# Designing a nanobody against riboflavin kinase

The target is riboflavin kinase from Clostridia, possibly a single domain of it.

Target sequence: MKEQFSFTGRVIEGHHLGHTLGFPTANIVVTPGERVPSFGVYAAWVTLPDGSRHAAVTNLGVRPTVEEAGALWVESYLLDFSGDLYGQELTVTLCHFLRPEQRFPSVEALRQAIAKNADEARALLLGEKETPASEDP

Starting nanobody, numbered sequentially along the chain: EVQLVESGGGLVQAGGSLGLSCSASGLLLSFYTAGWYRQAPGKQREFVARITGGGSTNYADTVKGRFTISRDNAKNTVYLQMNSLKPEDTAVYYCSSDAPFMGPYWGQGTLVTVSS

This is the structural model for those sequences.
Amino acid sequence: MKEQFSFTGRVIEGHHLGHTLGFPTANIVVTPGERVPSFGVYAAWVTLPDGSRHAAVTNLGVRPTVEEAGALWVESYLLDFSGDLYGQELTVTLCHFLRPEQRFPSVEALRQAIAKNADEARALLLGEKETPASEDP
Amino acid sequence: EVQLVESGGGLVQAGGSLGLSCSASGLLLSFYTAGWYRQAPGKQREFVARITGGGSTNYADTVKGRFTISRDNAKNTVYLQMNSLKPEDTAVYYCSSDAPFMGPYWGQGTLVTVSS
Repeated sequence: MKEQFSFTGRVIEGHHLGHTLGFPTANIVVTPGERVPSFGVYAAWVTLPDGSRHAAVTNLGVRPTVEEAGALWVESYLLDFSGDLYGQELTVTLCHFLRPEQRFPSVEALRQAIAKNADEARALLLGEKETPASEDP
Repeated sequence: EVQLVESGGGLVQAGGSLGLSCSASGLLLSFYTAGWYRQAPGKQREFVARITGGGSTNYADTVKGRFTISRDNAKNTVYLQMNSLKPEDTAVYYCSSDAPFMGPYWGQGTLVTVSS
């Protein structure tokens, strides 16, 4: 049986840029177990305290702003969700690796990359077709 | 391209004060968590202070009450005011910034030397 990586933690304040750009994130900091998957961006499921489950684009990595050495930064943009998750306990289950972490030359490049990852996650987790690039706004 | 540039380092006597600045280009620090780290010779880089996009601040225990982090959004600049400096505060001070789904950015560092 193939083990799935799941992380549980309480949502903390993260970057305000995501909210401003239309992809707010729910961020948790977790202590790693014995095995840690590759750092990067995943299509993932996020489970809320009420048991509901949402498709997400999740970044797994480390951040200099996290004081605990070796702690994992798990940053999830929940698709088709609106609401304030601050302080709530979430479980994030990684499903499909999409790309490694990247640096971007601009905020617009970042926005485009996250939008693409969201389309990929919808296709993989929800069975939705990706919209051709020439037809997007 | 993203750049973080520290300035304000130098030599100061113990008990004195020094202000550091970190200017950013290519990103808006007001949306990012930004912070200061320091590295003394032969030691690992350690956390000093951070300020979130929402303005919440955190400090290492060793600097609480002496150091203050602040941000000027109009100048896209983060500051570290260091008071009551001690010889053990001697280090290269680095500015960093986190952004969603991106690896962290680091400045080149500015040397602070506190003489006894």

All structures and binding changes here are computed by a model, not measured.

## 1. What do Y32R and T33Y do in CDR1?

The starting nanobody, our first incumbent, has no reliably modelled placement, so its Tyr32 and Thr33 have no assignable partners.

Prediction: The design is expected to bind worse and is dropped. Its placement is also uncertain, leaving no contacts to explain why.

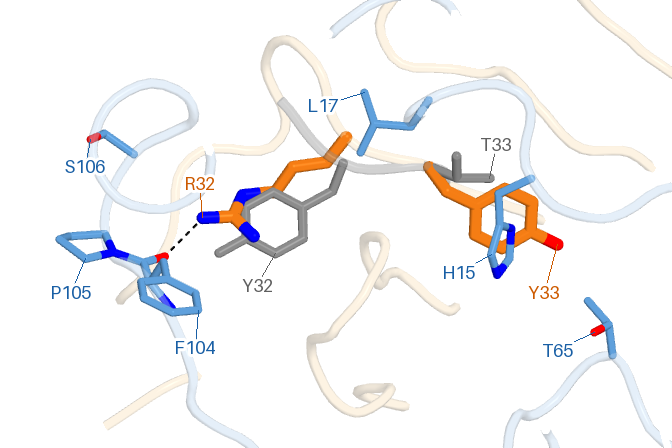
Y32R and T33Y with target Leu17 and Phe104, the old binder overlaid on the new pose (old side chains gray, new orange, target blue). Dashes in these pictures mark polar contacts in a single prediction; a bond that most other predictions lack is treated as absent in the text.

## 2. How do D98G and F101L fare in CDR3?

These substitutions remove a charge and an aromatic ring from the still unplaced nanobody.

Prediction: The pair is computed to be unfavorable, so the incumbent stays. Again, no dependable interface emerges to interpret.

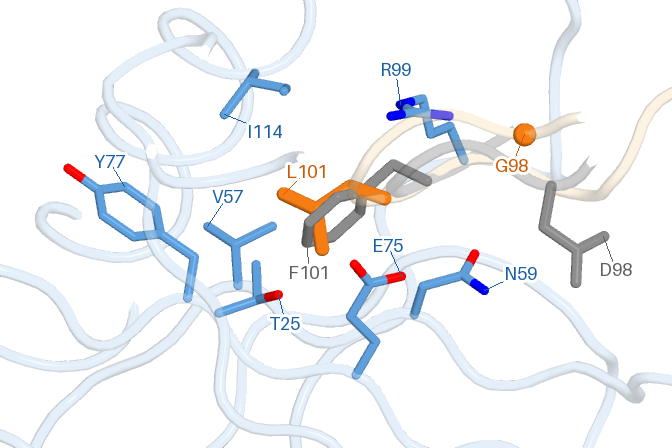
F101L and D98G with target Val57, Tyr77 and Ile114.

## 3. What about D98N with M102K?

Both substitutions make CDR3 more positive. Neither original residue has established contacts.

Prediction: Affinity is expected to fall, and we keep the starting sequence. The binding geometry remains unresolved, as does the cause.

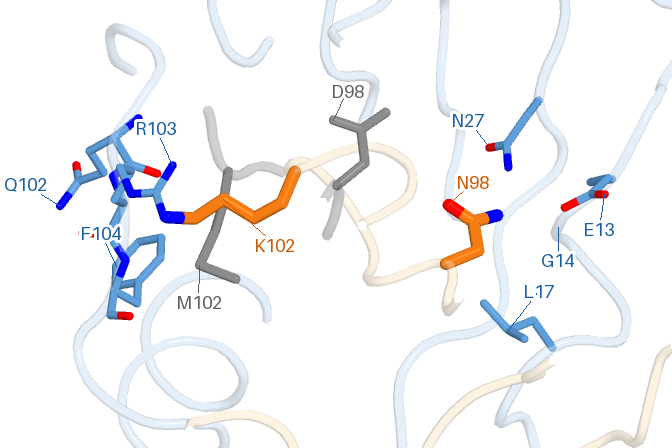
M102K and D98N with target Glu13, Gln102 and Arg103.

## 4. What happens with F31E and Y105S?

Two aromatics without known partners, in CDR1 and CDR3, become polar residues.

Prediction: This design is predicted to bind better and becomes the incumbent. It now adopts a credible pose, with Glu31 grazing target Leu17, Thr20 and Val107, and Ser105 brushing target Arg103. Such light contacts do not reveal which substitution matters.

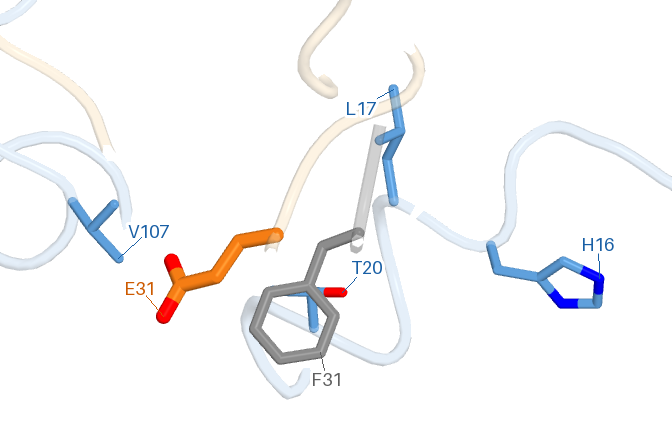
F31E with target Leu17, Thr20 and Val107.

## 5. How do R50S and D98G affect the interface?

CDR2's Arg50 only skims target Thr65. The nanobody's Asp98 lies against target His15 and Arg63, hydrogen bonding to the first and forming a salt bridge with the second.

Prediction: The pair is expected to reduce affinity and is discarded. The pose becomes unreliable, plausibly because glycine cannot replace the aspartate's polar bonds, though losing Arg50 may contribute.

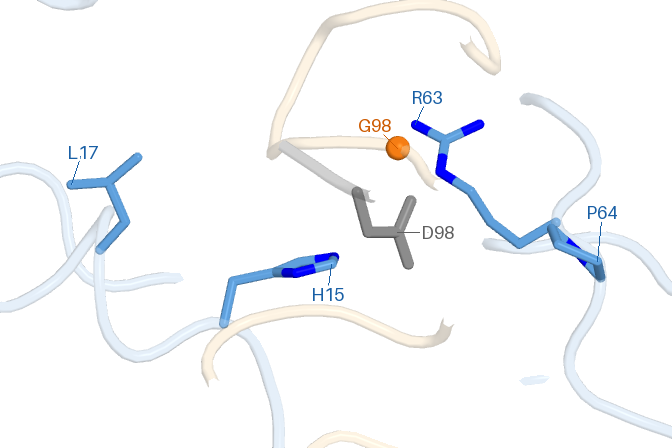
D98G with target His15 and Arg63.

## 6. What comes of Y32F, G54D and A99G together?

The nanobody's Tyr32 rests against target Leu17, and Ala99 makes a backbone hydrogen bond to target Arg63. Gly54, in CDR2, has no consistent partner.

Prediction: The trio is computed to be favorable, giving a new incumbent. Phe32 sits against the target's Phe104, Pro105, Ser106 and Val107, a largely nonpolar patch that may prefer a ring without a hydroxyl. Gly99 keeps the backbone bond, Asp54 finds no regular contact, and Pro100 reaches target Leu110. No single substitution can be credited.

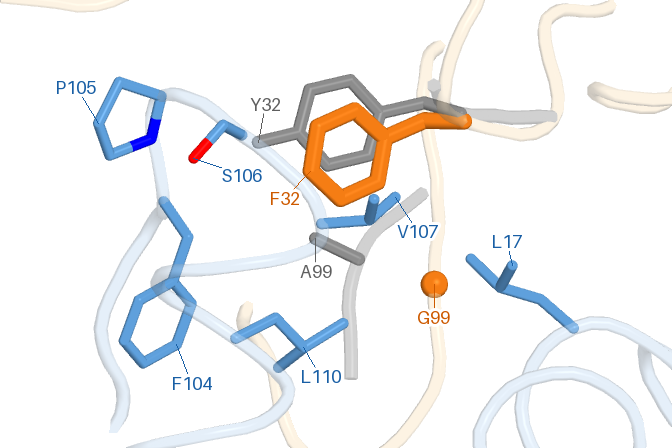
Y32F and A99G with target Leu17 and Phe104 to Val107, the old binder overlaid on the new pose.

## 7. Where do E31L and D98G lead?

The nanobody's Glu31 now contacts target Ser106 and Val107, hydrogen bonding to the latter's backbone. Asp98 pairs with target Arg63 and leans on Pro64.

Prediction: The design is predicted to bind far worse, and the incumbent stands. No trustworthy pose remains. Target Val107 begins a helix, where exposed backbone NH groups suit a carboxylate, so the design probably gives up a helix cap as well as a salt bridge.

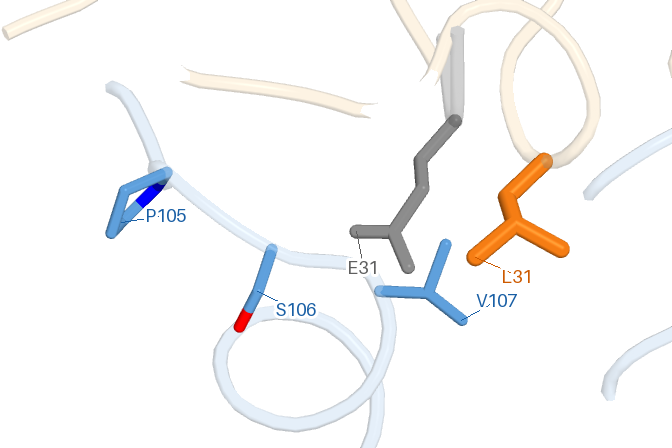
E31L with target Pro105, Ser106 and Val107.

## 8. What if CDR1 takes E31V and F32K?

These replace the Glu31 that bonds to target Val107 and the Phe32 that covers target Phe104 through Val107.

Prediction: A large loss of affinity is expected, so neither is kept. The model cannot place this nanobody with confidence. Valine's side chain cannot hydrogen bond, and charged lysine is likely a poor match for the nonpolar patch.

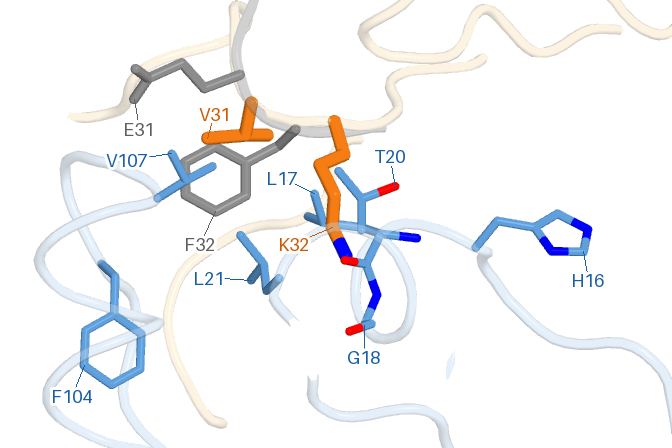
F32K and E31V, overlaid on the earlier pose, with target Leu17, Phe104 and Val107.

## 9. How does CDR3 respond to G103L and S105Y?

The nanobody's Gly103 shares a backbone hydrogen bond with target Gln102. Ser105, which reverts here to the original tyrosine, hydrogen bonds to target Arg103.

Prediction: The pair is expected to enhance affinity greatly, and this design takes over as incumbent. Leu103 retains the backbone bond while nestling against target Glu101, Gln102 and Arg103. Tyr105 lies along target Arg103 and Phe104. Covering more of this loop probably outweighs the losses, which include a backbone bond from the nanobody's Leu28 to target Pro105.

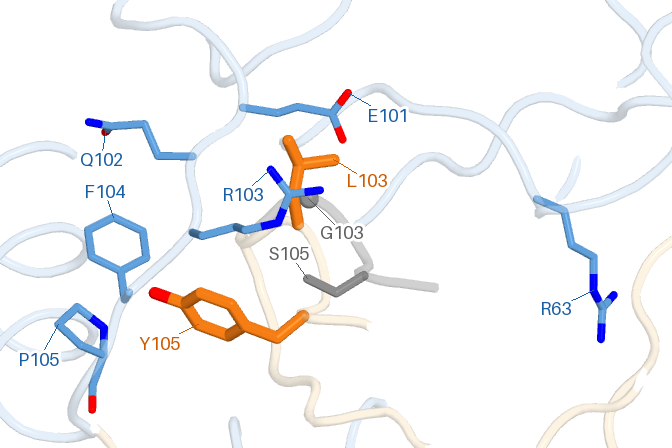
G103L and S105Y with target Glu101 to Phe104.

## 10. What is the effect of L27P and E31R?

In CDR1, Leu27 sits against target Pro105, while Glu31 still bonds to the backbone of target Val107.

Prediction: The substitutions are computed to be unfavorable and are left behind. Arg31 touches target Val107 without the hydrogen bond, consistent with a helix start preferring negative charge. Pro27 only grazes target Pro105, and Phe32 loses that contact too. Gains elsewhere, including a salt bridge from Asp98 to target Arg63, apparently do not compensate.

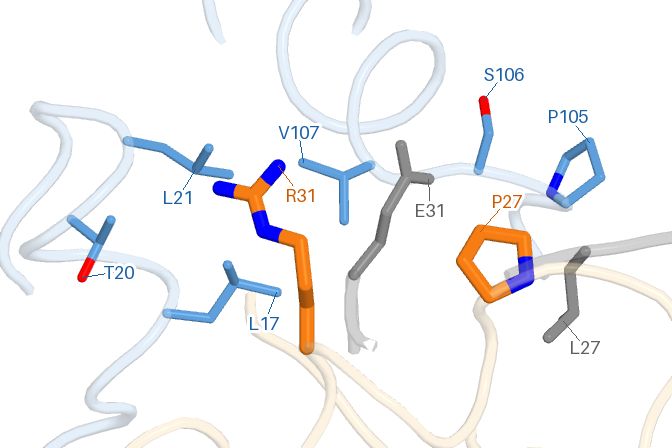
E31R and L27P with target Pro105, Ser106 and Val107.

## 11. What changes with F32L and Y105I?

Two nanobody rings become aliphatic: Phe32, which contacts target Pro105 through Val107, and Tyr105, which contacts target Arg103 and Phe104.

Prediction: Binding is predicted to be much worse, and the incumbent holds. Leu32 merely brushes target Leu17, while Ile105 keeps only target Arg103. The hydrogen bonds from Glu31 to target Val107 and Pro104 to target Arg103 also disappear. Hydrophobicity alone seems insufficient, with ring shape probably mattering at one or both positions.

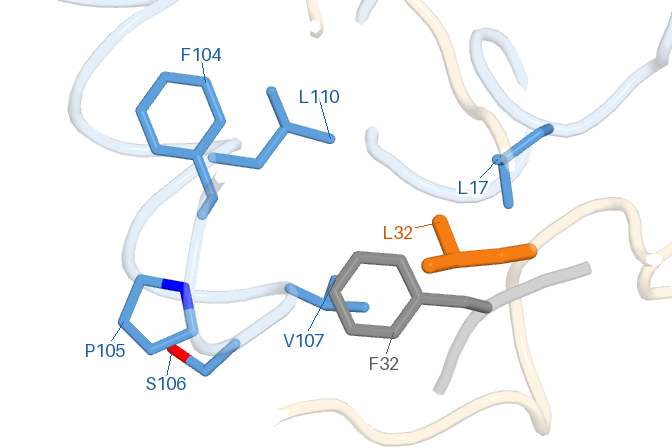
F32L with target Leu17 and Phe104 to Val107.

## 12. How do L27I and F101Q play out?

The nanobody's Leu27 touches target Pro105. Phe101 fills a pocket lined by target Thr25, Val57, Thr58, Asn59, Glu75, Tyr77 and Ile114, and its backbone hydrogen bonds to target Glu75 and Arg99.

Prediction: Affinity is expected to drop sharply, so the design is set aside. Its pose is no longer dependable. Burying a polar amide in this partly nonpolar pocket is a likely cost, although L27I is not tested separately.

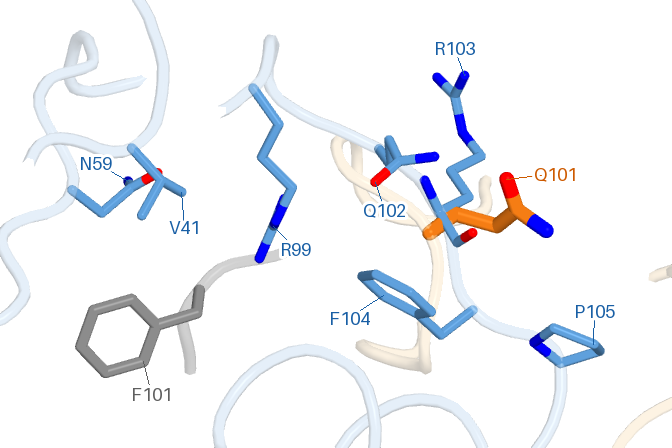
F101Q, overlaid on the earlier pose, with target Asn59, Arg99 and Phe104.

## 13. What do G53S and F101L bring?

CDR2's Gly53 has no lasting target contact, while the nanobody's Phe101 occupies the pocket just described.

Prediction: This design is predicted to bind better and replaces the incumbent. Leu101 keeps both backbone bonds and touches target Thr25, Asn59, Glu75 and Ile114. Ser53 skims target Leu17, and Pro104 gains contact with target Arg63. Leucine may fit more comfortably, though its reduced contacts do not explain the gain. F101L fared differently in design 2, where it came with D98G on an unplaced nanobody.

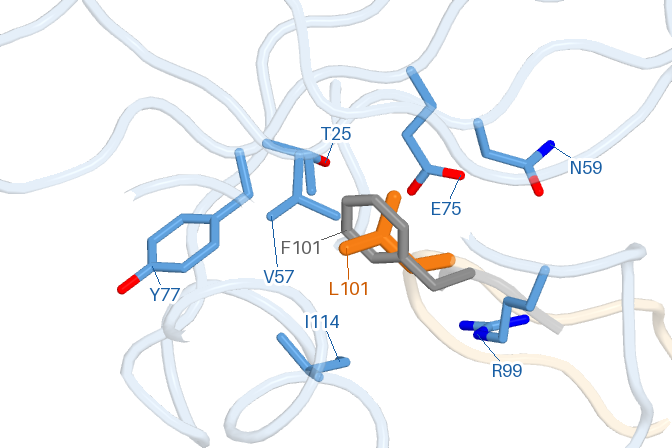
F101L with target Thr25, Asn59, Glu75 and Ile114.

## 14. What follows from D54V and D98P?

Both nanobody aspartates now make only glancing contacts: Asp54 with target His16, and Asp98 with target His15 and Leu17.

Prediction: The pair is computed to be strongly unfavorable and is not carried forward. The pose turns uncertain, which those faint contacts hardly explain. Proline may distort CDR3, or the lost negative charges may matter.

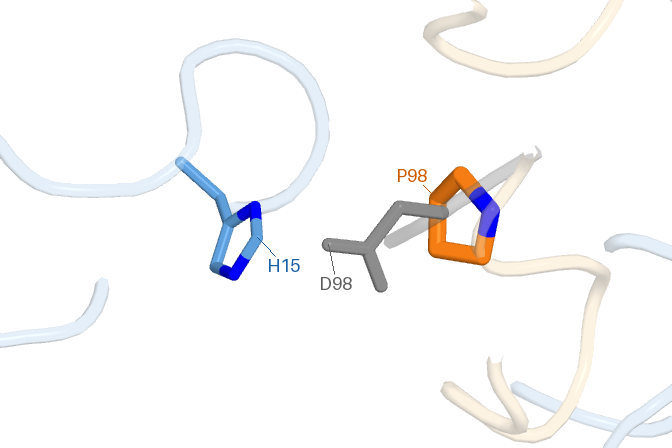
D98P, overlaid on the earlier pose, with target His15.

## 15. What results from F32A, D54S and P104N?

The nanobody's Phe32 covers target Pro105 through Val107, and Asp54 brushes target His16. Pro104 rests on target Arg63 and makes a backbone hydrogen bond to target Arg103.

Prediction: The design is expected to bind far worse, leaving the incumbent in place. No convincing placement survives. Alanine cannot cover the ring's patch, and replacing proline may loosen CDR3, but the effects cannot be separated.

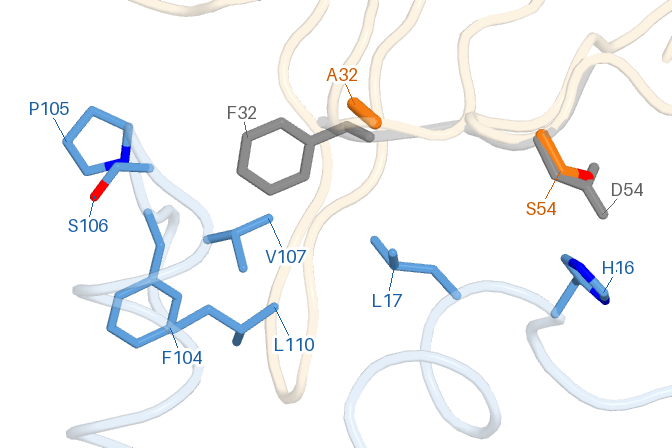
F32A and D54S, overlaid on the earlier pose, with target His16 and Pro105 to Val107.

## 16. What difference do T33V and G99E make?

The nanobody's Thr33 lightly touches target Leu17, and Gly99 grazes target His15 and Leu17.

Prediction: Computed binding is essentially unchanged, and the incumbent is retained. Val33 skims target His16. Glu99 reaches target Leu21 and Leu110, but Pro100 loses its own contact with Leu110 and Thr52 leaves target His16. Gains and losses may simply cancel.

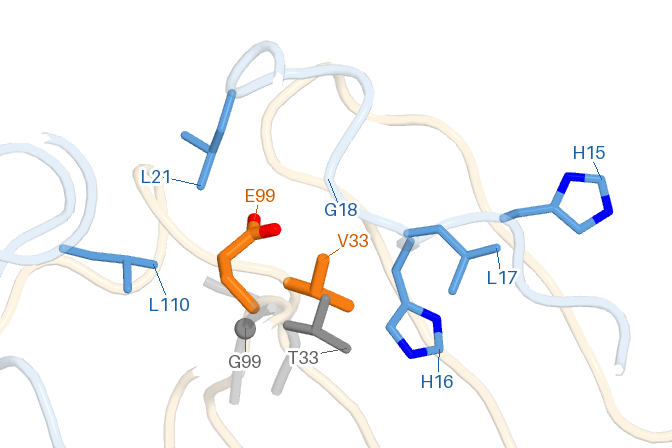
G99E and T33V with target His16, Leu21 and Leu110.

## The final design

Design 13 is the overall best, predicted to bind far better than the start and with a confidently modelled interface. It carries F31E, Y32F, G53S, G54D, A99G, F101L and G103L.

Final sequence: EVQLVESGGGLVQAGGSLGLSCSASGLLLSEFTAGWYRQAPGKQREFVARITSDGSTNYADTVKGRFTISRDNAKNTVYLQMNSLKPEDTAVYYCSSDGPLMLPYWGQGTLVTVSS

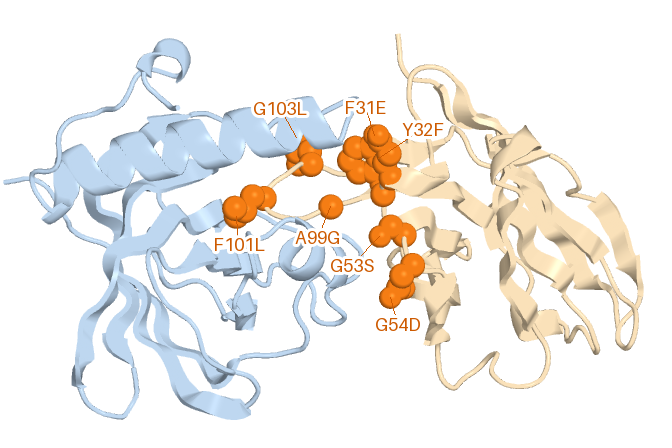
The final complex, target pale blue and nanobody pale orange, with side chains that differ from the start as orange spheres.

## What this target wants from a binder

Substitutions always came in groups, so these preferences are inferences.

The predictions favor an interface carried mainly by CDR3. A hydrophobic residue at 101, leucine in the best design, enters the pocket by target Thr25 and Ile114, with backbone bonds to target Glu75 and Arg99. Beside it, Pro100 and Met102 cover target Leu110. Leu103, Pro104 and aromatic Tyr105 follow the target's loop from Glu101 to Pro105, adding backbone bonds along the way.

In CDR1, the model favors glutamate at 31 to bond with the helix start at target Val107, phenylalanine at 32 for the neighboring nonpolar patch, and leucine at 27 against target Pro105. Framework residues Tyr37, Arg45 and Trp106 add support at target Pro64 and Thr65.

The predictions argue against hydrophobic aliphatic or positive residues at 31, non-aromatic residues at 32, and glutamine at 101. They also favor keeping Asp98: its final contacts are slight, yet every design that replaces it is predicted to bind worse.